Fitting a minibinder to a Rid family hydrolase

The site on this Rid family hydrolase posed a mixed chemical problem: a strand edge offering backbone hydrogen bonds lay beside a largely nonpolar helix face, with charged side chains nearby. A 67-residue minibinder had to accommodate all of these at once.

Target sequence: GGGRACCSSPARSASAPTGPCPETVEEQIDLAFQRLGAILQAAGLGFEDLVELVSYHVDVDKQLAAFREIKDRYIRADAPAWTILGVAALARPTLFVEIKAVAATRAA

Starting binder: QLPPRREQVEPVELPGDAIDVTLERRRSLDSSEPDEILPVIDISAAEDGFEEFLERLREAIRRARAQ

Computed backbone of the complex, before any changes:
Amino acid sequence: GGGRACCSSPARSASAPTGPCPETVEEQIDLAFQRLGAILQAAGLGFEDLVELVSYHVDVDKQLAAFREIKDRYIRADAPAWTILGVAALARPTLFVEIKAVAATRAA
Amino acid sequence: QLPPRREQVEPVELPGDAIDVTLERRRSLDSSEPDEILPVIDISAAEDGFEEFLERLREAIRRARAQ
Repeated sequence: GGGRACCSSPARSASAPTGPCPETVEEQIDLAFQRLGAILQAAGLGFEDLVELVSYHVDVDKQLAAFREIKDRYIRADAPAWTILGVAALARPTLFVEIKAVAATRAA
Repeated sequence: QLPPRREQVEPVELPGDAIDVTLERRRSLDSSEPDEILPVIDISAAEDGFEEFLERLREAIRRARAQ
């Protein structure tokens, strides 16, 4: 869908957006982890090098099962210290999930 | 032994608030071992610009490691 998503909103950039942001919470969760993986890879690290992870969720109770399932695809052994928080809102009203992470090479 | 000290090297930001990565140098206590460049990462699932951000991040990491 979304054949004419942008034309009734004049506040958009003249650079012409191509479509809407991911609307489902599952797509946002998976995109966040894909991006985290790419950033880690750029630094020569992997998910096993995470030492700290915080996630922020709008309506966390409604996300919990999907979040756990998707997270487990990316973070398996040697899981970081993980804090999951419910929040009233994130910086944009279309966002339902945000993650913060710290990675380090493996302390013994 | 004390943990290595961290120093912020170079922030890398996307336009807007979608992604913020700060690079930190973790200095080796042993002068024969190289310092490490580590990302401190904040990600939302916000829209466009990620490929451009990632290329800038790769360049920033390369610069930090060359020092």

In the starting model, the binder's third strand paired with the target's strand edge, and its helix lay across target Ala38, Ile39, Ala42 and Ala43. All structures and effects on binding came from computation, not experiment. Each candidate was built on, and compared with, the working design, the best so far. Residues belong to the binder unless marked as the target's.

1. Change: Phe50Asp + Leu57Ser. Predicted hold on the target: far looser. Both helix residues had rested on target Ile39, and the candidate had no reliable bound structure. Small polar side chains probably could not cover that nonpolar surface.

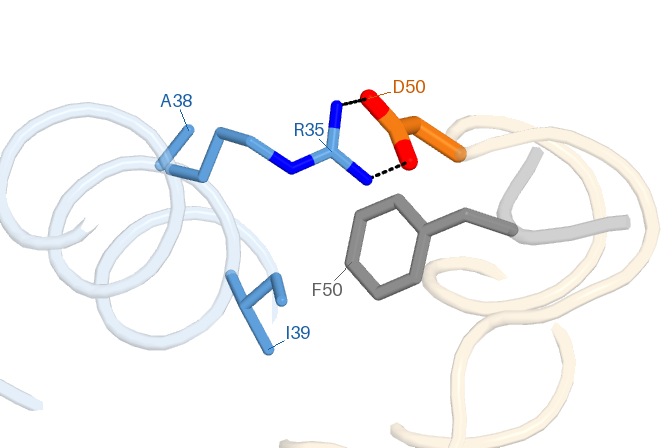
Phe50Asp beside target Arg35, Ala38 and Ile39, with the old side chain gray, the new one orange and target residues blue. These views use one predicted model apiece and draw its polar contacts as dashes; only those that persist from model to model count as bonds in the text.

2. Applied to this binder, Pro15Asp + Glu59Ala was predicted to benefit binding. Neither the loop position nor the helix position held steady contact before or after. Val40 newly met target Val102, but the contacts did not explain the gain. This became the working design.

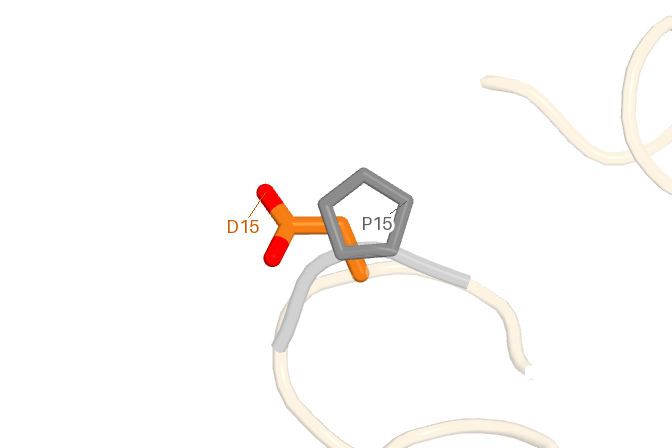
Pro15Asp, with no target residue near enough to draw.

3. If tested, Leu54Gln + Leu57Phe would be expected to fall far behind the working design. Both helix leucines had touched target Ile39, and no dependable complex was modelled without them. Added polarity at 54, added bulk at 57, or both may have spoiled the fit.

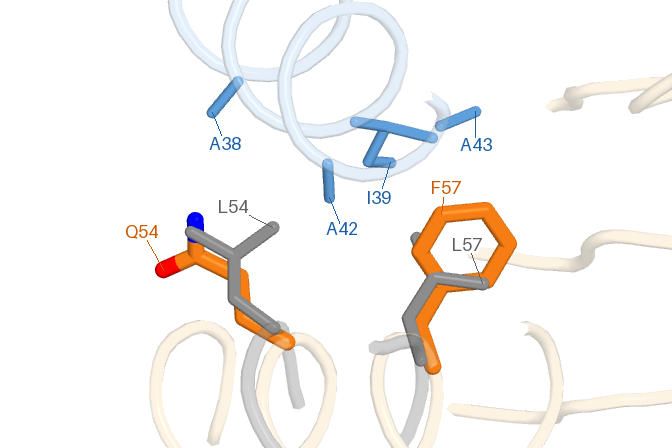
Leu54Gln + Leu57Phe near target Ala38, Ile39, Ala42 and Ala43.

4. Gly16Tyr + Asp48Met was computed to be unfavorable for binding. Neither loop residue had made lasting contact, yet the candidate's placement became uncertain. The contacts offered no explanation.

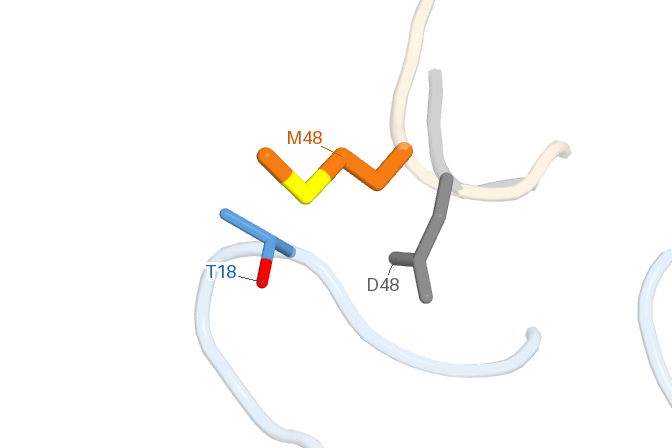
Asp48Met near target Thr18.

5. Relative to the working design, Asp42Gly + Leu54Gln made the predicted interaction far weaker. Asp42 had lain against target Lys100, near the like-charged target Glu98, and Leu54 against target Ala38 and Ile39. No convincing arrangement emerged; glycine may have loosened the strand, while glutamine made a nonpolar contact polar.

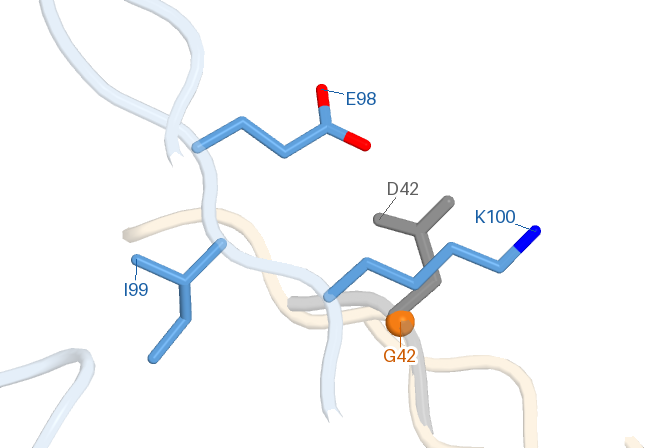
Asp42Gly beside target Glu98, Ile99 and Lys100.

6. Asp42Thr + Phe50Thr probably left the binder holding far less tightly, by prediction. Again the docking was unreliable. Threonine removed the charge beside target Glu98 and Lys100, and was likely too small to replace the ring spanning target Arg35, Ala38 and Ile39.

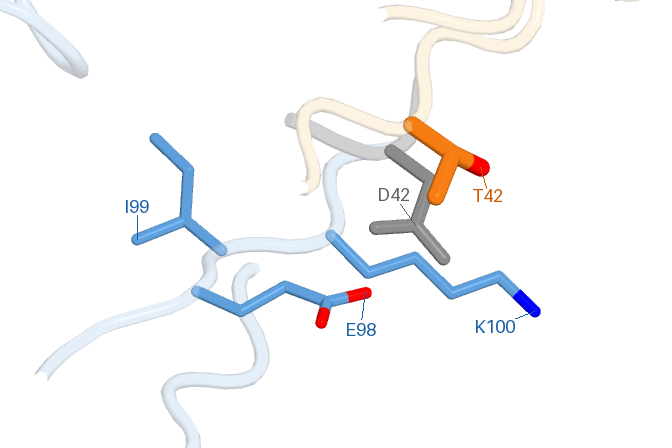
Asp42Thr, laid onto the earlier design's pose, beside target Glu98, Ile99 and Lys100.

7. Change: Pro39Phe + Ile43Val. Predicted hold: tighter. Phe39 kept proline's contacts with target Ala43 and Leu45 and its backbone bond to target Ala103. Val43 gave up target Ala32, Leu36 and Ile39, but kept target Arg35 and nestled against target Ile99. Ile37 gained backbone pairing with target Thr105, suggesting that the two strand replacements together improved alignment. Both were carried forward.

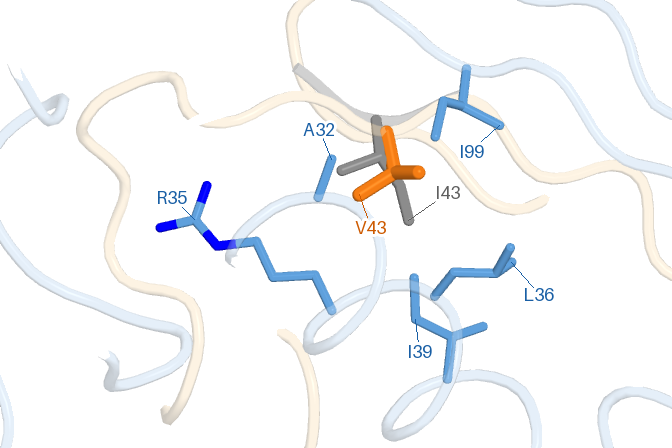
Ile43Val among target Ala32, Arg35, Leu36, Ile39 and Ile99.

8. Val43Tyr + Asp48Glu was predicted to be detrimental to binding. Tyr43 reached more of the target helix than valine, hydrogen-bonding to the backbone of target Ala32 and Leu36, while position 48 remained marginal. However, Val21 lost target Ile39 and Ser44 lost its bond to target Arg35. The large ring may have displaced its neighbors.

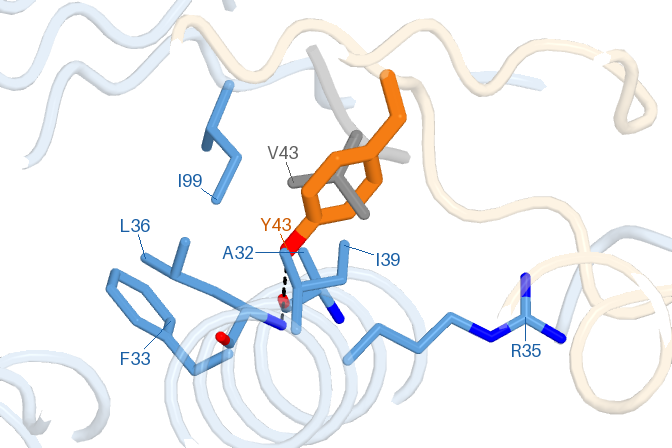
Val43Tyr among target Ala32, Phe33, Arg35, Leu36, Ile39 and Ile99.

9. In a test, Ile41Leu + Ala45Arg would be expected to trail the working design by far. Leu41 kept the strand pairing and target Ile39 but lost target Leu36. Arg45 abandoned alanine's loop contacts with target Gln28 and Leu31. Either altered branching or a long charged side chain could have disturbed these close fits.

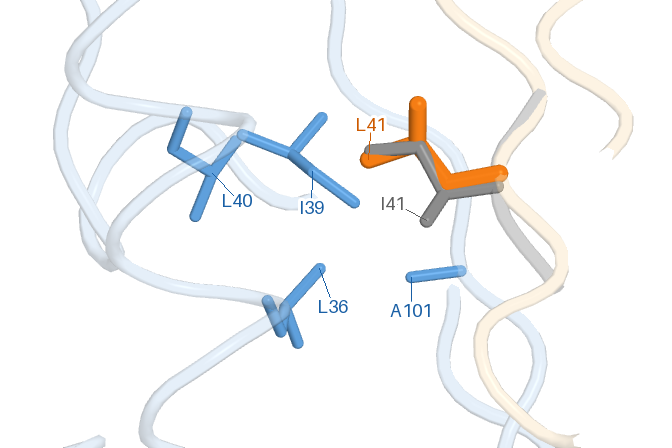
Ile41Leu beside target Leu36, Ile39, Leu40 and Ala101.

10. Pro4Leu + Glu47Ala was computed to be favorable. Position 4 stayed out of steady contact. Glu47 had leaned on target Pro20, whereas Ala47 hydrogen-bonded through its backbone to target Pro20 and Arg35. Asp15 also gained a salt bridge and backbone bond to target Arg92. The smaller side chain may have let the loop settle closer. This became the working design.

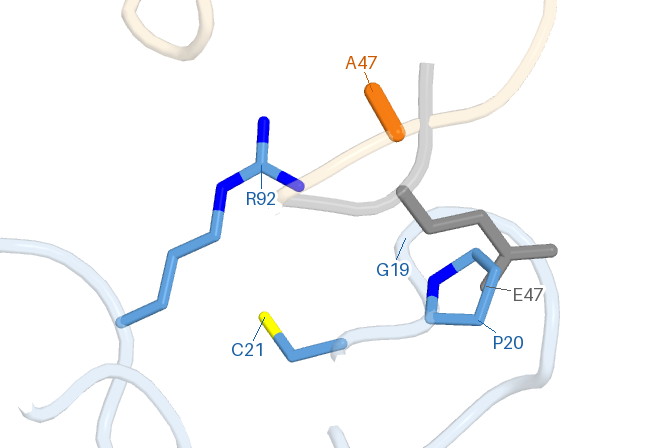
Glu47Ala near target Gly19, Pro20, Cys21 and Arg92.

11. Against the working design, Ser31Pro + Asp42Thr weakened the modelled interaction. Loop position 31 made no steady contact either way. Thr42 still touched target Glu98, now without like-charge repulsion, but Asp15 lost its salt bridge to target Arg92 and Val43 left target Ile99. Those losses may have outweighed any relief.

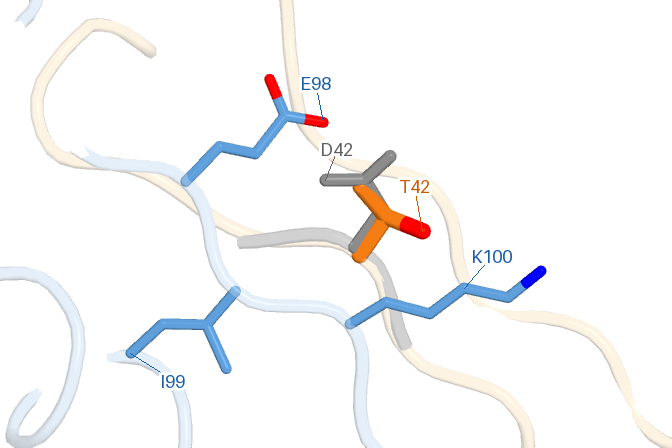
Asp42Thr beside target Glu98, Ile99 and Lys100.

12. Asp42Thr + Ser44Val likely left the predicted binding much less tight. Thr42 stayed against target Glu98. Ser44 had touched target Leu95 and bonded through its backbone to target Arg35; Val44 lay against target Glu98 instead. Branching at the strand's exit may have redirected the loop.

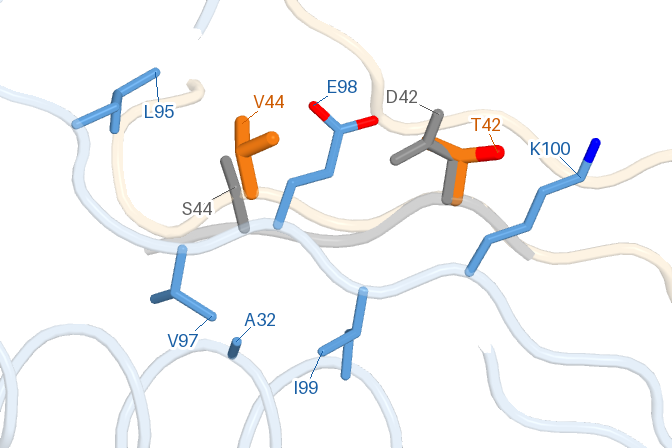
Asp42Thr + Ser44Val near target Ala32, Leu95, Val97, Glu98, Ile99 and Lys100.

13. Change: Glu36Leu + Ala47Gln. Predicted hold: far looser. Leu36 reached target Arg106, where glutamate had only grazed the strand's end. Gln47 kept the bond to target Arg35 but lost that to target Pro20, and Asp15 let go of target Arg92. A long side chain at 47 again seemed to hinder close approach.

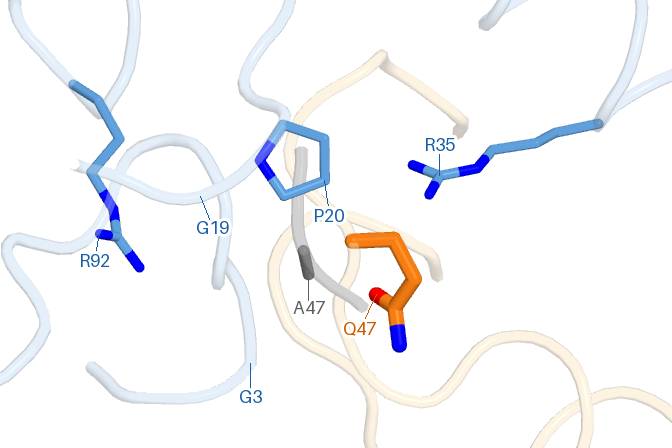
Ala47Gln near target Gly3, Gly19, Pro20, Arg35 and Arg92.

14. Applied here, Glu36Asp + Arg65His was predicted to be strongly detrimental. Strand position 36 stayed peripheral. On the helix, Arg65 had hydrogen-bonded to the backbone of target Ala43, which the shorter histidine apparently could not reach. Asp15 also lost target Arg92.

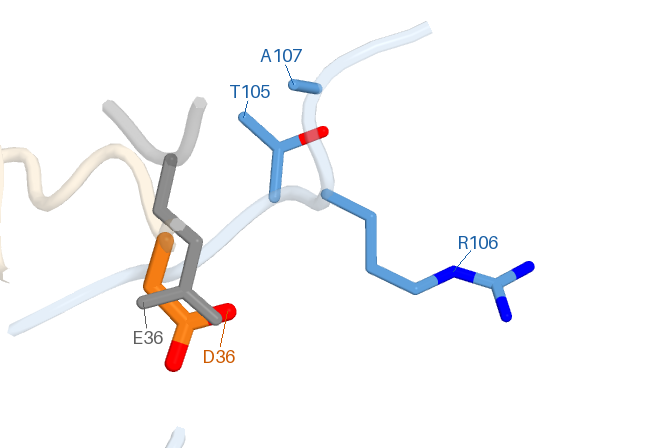
Glu36Asp beside target Thr105, Arg106 and Ala107.

15. If tested, Val21Tyr + Arg25Val would be expected to finish far behind. On the second strand, Val21 had touched target Ile39, but Tyr21 found no steady partner; position 25 had none before or after. Tyrosine was perhaps too large for valine's place.

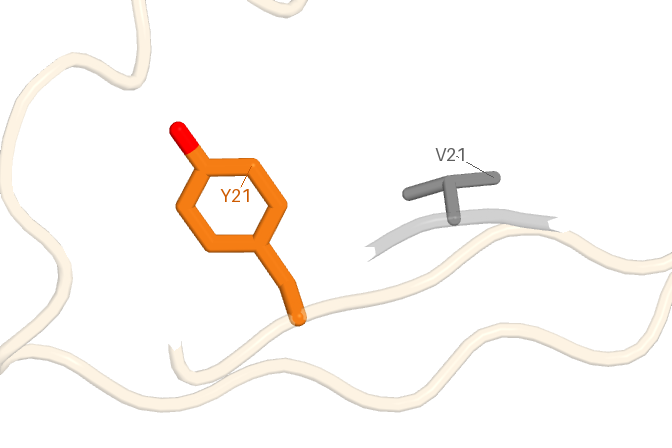
Val21Tyr, with the old binder laid onto the new pose and no target residue near enough to draw.

16. Asp35Gln + Phe50Glu was computed to be highly unfavorable. Loop residue 35 lost its backbone pairing with target Ala107. Glu50 formed a salt bridge with target Arg35 but gave up target Ala38 and Ile39. The ion pair apparently could not repay these losses.

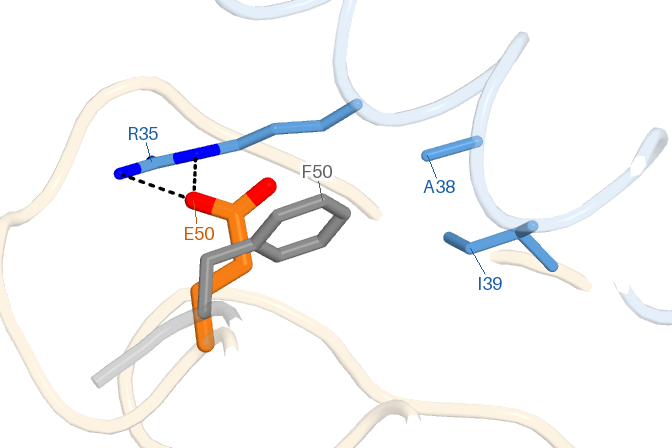
Phe50Glu beside target Arg35, Ala38 and Ile39.

17. Relative to the working design, Glu36Asn + Asp48Asn made the predicted interaction much weaker. Position 36 still only brushed the target, and Asn48 eased away from target Pro20. These small shifts did not explain so large a drop, though losing negative charge near an arginine-bearing surface may have mattered.

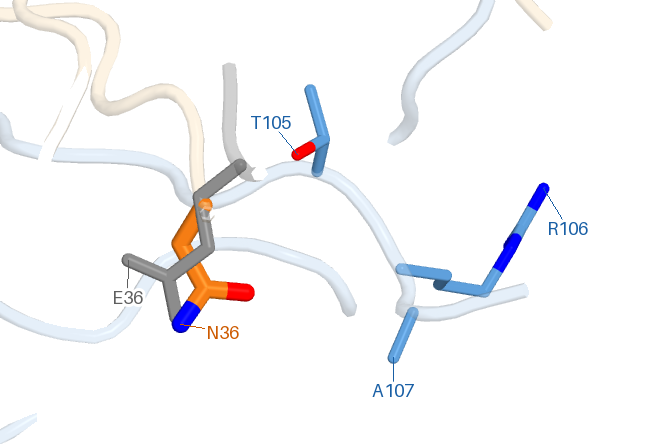
Glu36Asn beside target Thr105, Arg106 and Ala107.

18. Ala46Asn + Phe50Met probably left the modelled complex far less tight. Asn46 lost alanine's backbone bond to target Arg35 and contact with target Arg92. Met50 kept target Arg35 and Ile39 but missed target Ala38. The loop may have been crowded, and a flexible chain may have been a poor substitute for the ring.

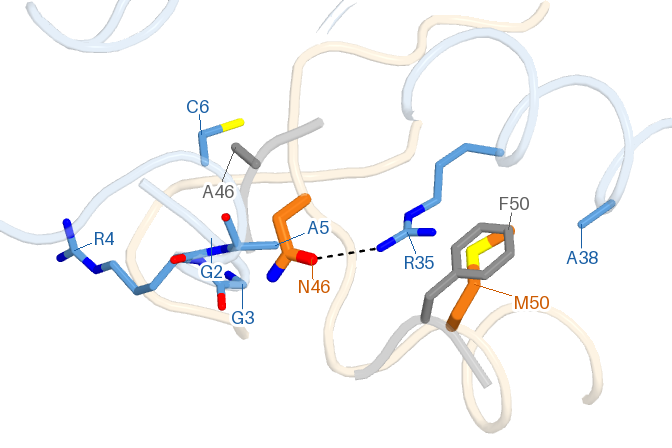
Ala46Asn + Phe50Met near target Gly2, Gly3, Arg4, Ala5, Cys6, Arg35 and Ala38.

19. Change: Ala45Met + Leu54Glu. Predicted hold: far looser. Met45 kept target Gln28 but traded target Pro22 and Leu31 for target Ala32, Leu95 and Val97. Glu54 lost target Ile39 and only skimmed the helix. Like glutamine earlier, it probably suited this nonpolar patch poorly.

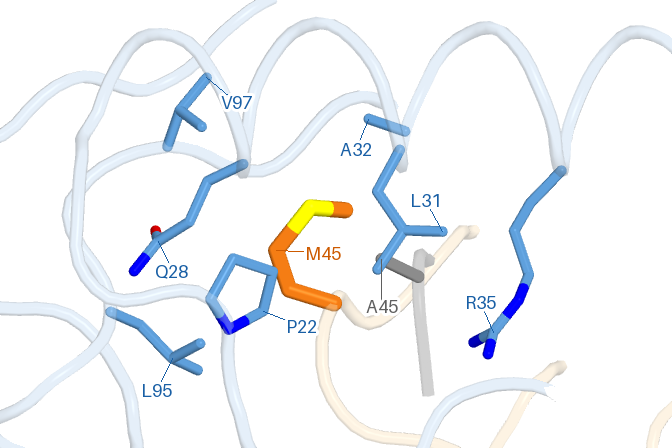
Ala45Met among target Pro22, Gln28, Leu31, Ala32, Arg35, Leu95 and Val97.

The best design was candidate 10, carrying Pro4Leu + Pro15Asp + Pro39Phe + Ile43Val + Glu47Ala + Glu59Ala. It was predicted to bind far better than the start, with a confidently modelled interface.

Final binder: QLPLRREQVEPVELDGDAIDVTLERRRSLDSSEPDEILFVIDVSAAADGFEEFLERLRAAIRRARAQ

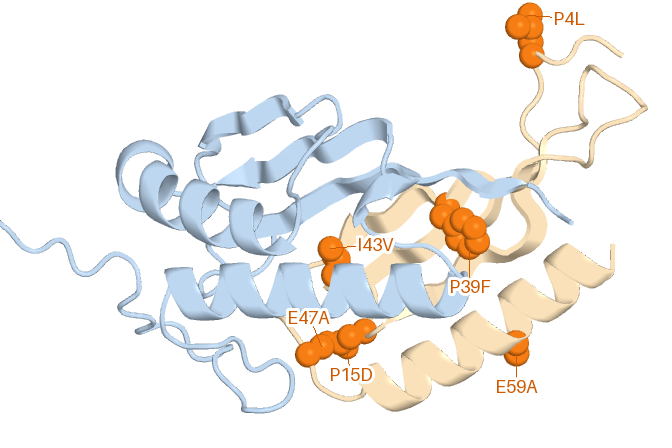
The final complex, with the target pale blue, the binder pale orange and side chains differing from the start as orange spheres.

Replacements always came in pairs, so preferences at single positions remained inferences. The predictions favored a binder strand whose Ile37, Phe39, Ile41 and Val43 paired with the backbone of target Thr105, Ala103, Ala101 and Ile99, with compact, branched side chains at 41 and 43. They favored nonpolar cover around target Ile39 from Val21, Phe50, Phe53, Leu54 and Leu57, with Ile61 alongside and the long Arg65 reaching the backbone of target Ala43. Small residues at 44 to 47 suited the loop beside target Arg35 and Pro20, and Asp15 and Asp17 complemented target Arg92.

The predictions disfavored candidates with polar residues at 50, 54 or 57, or with added bulk at 21, 43 or 44 to 47, even where new contacts appeared. Every candidate that replaced Glu36, Asp42 or Asp48 also fared worse, for less clear reasons.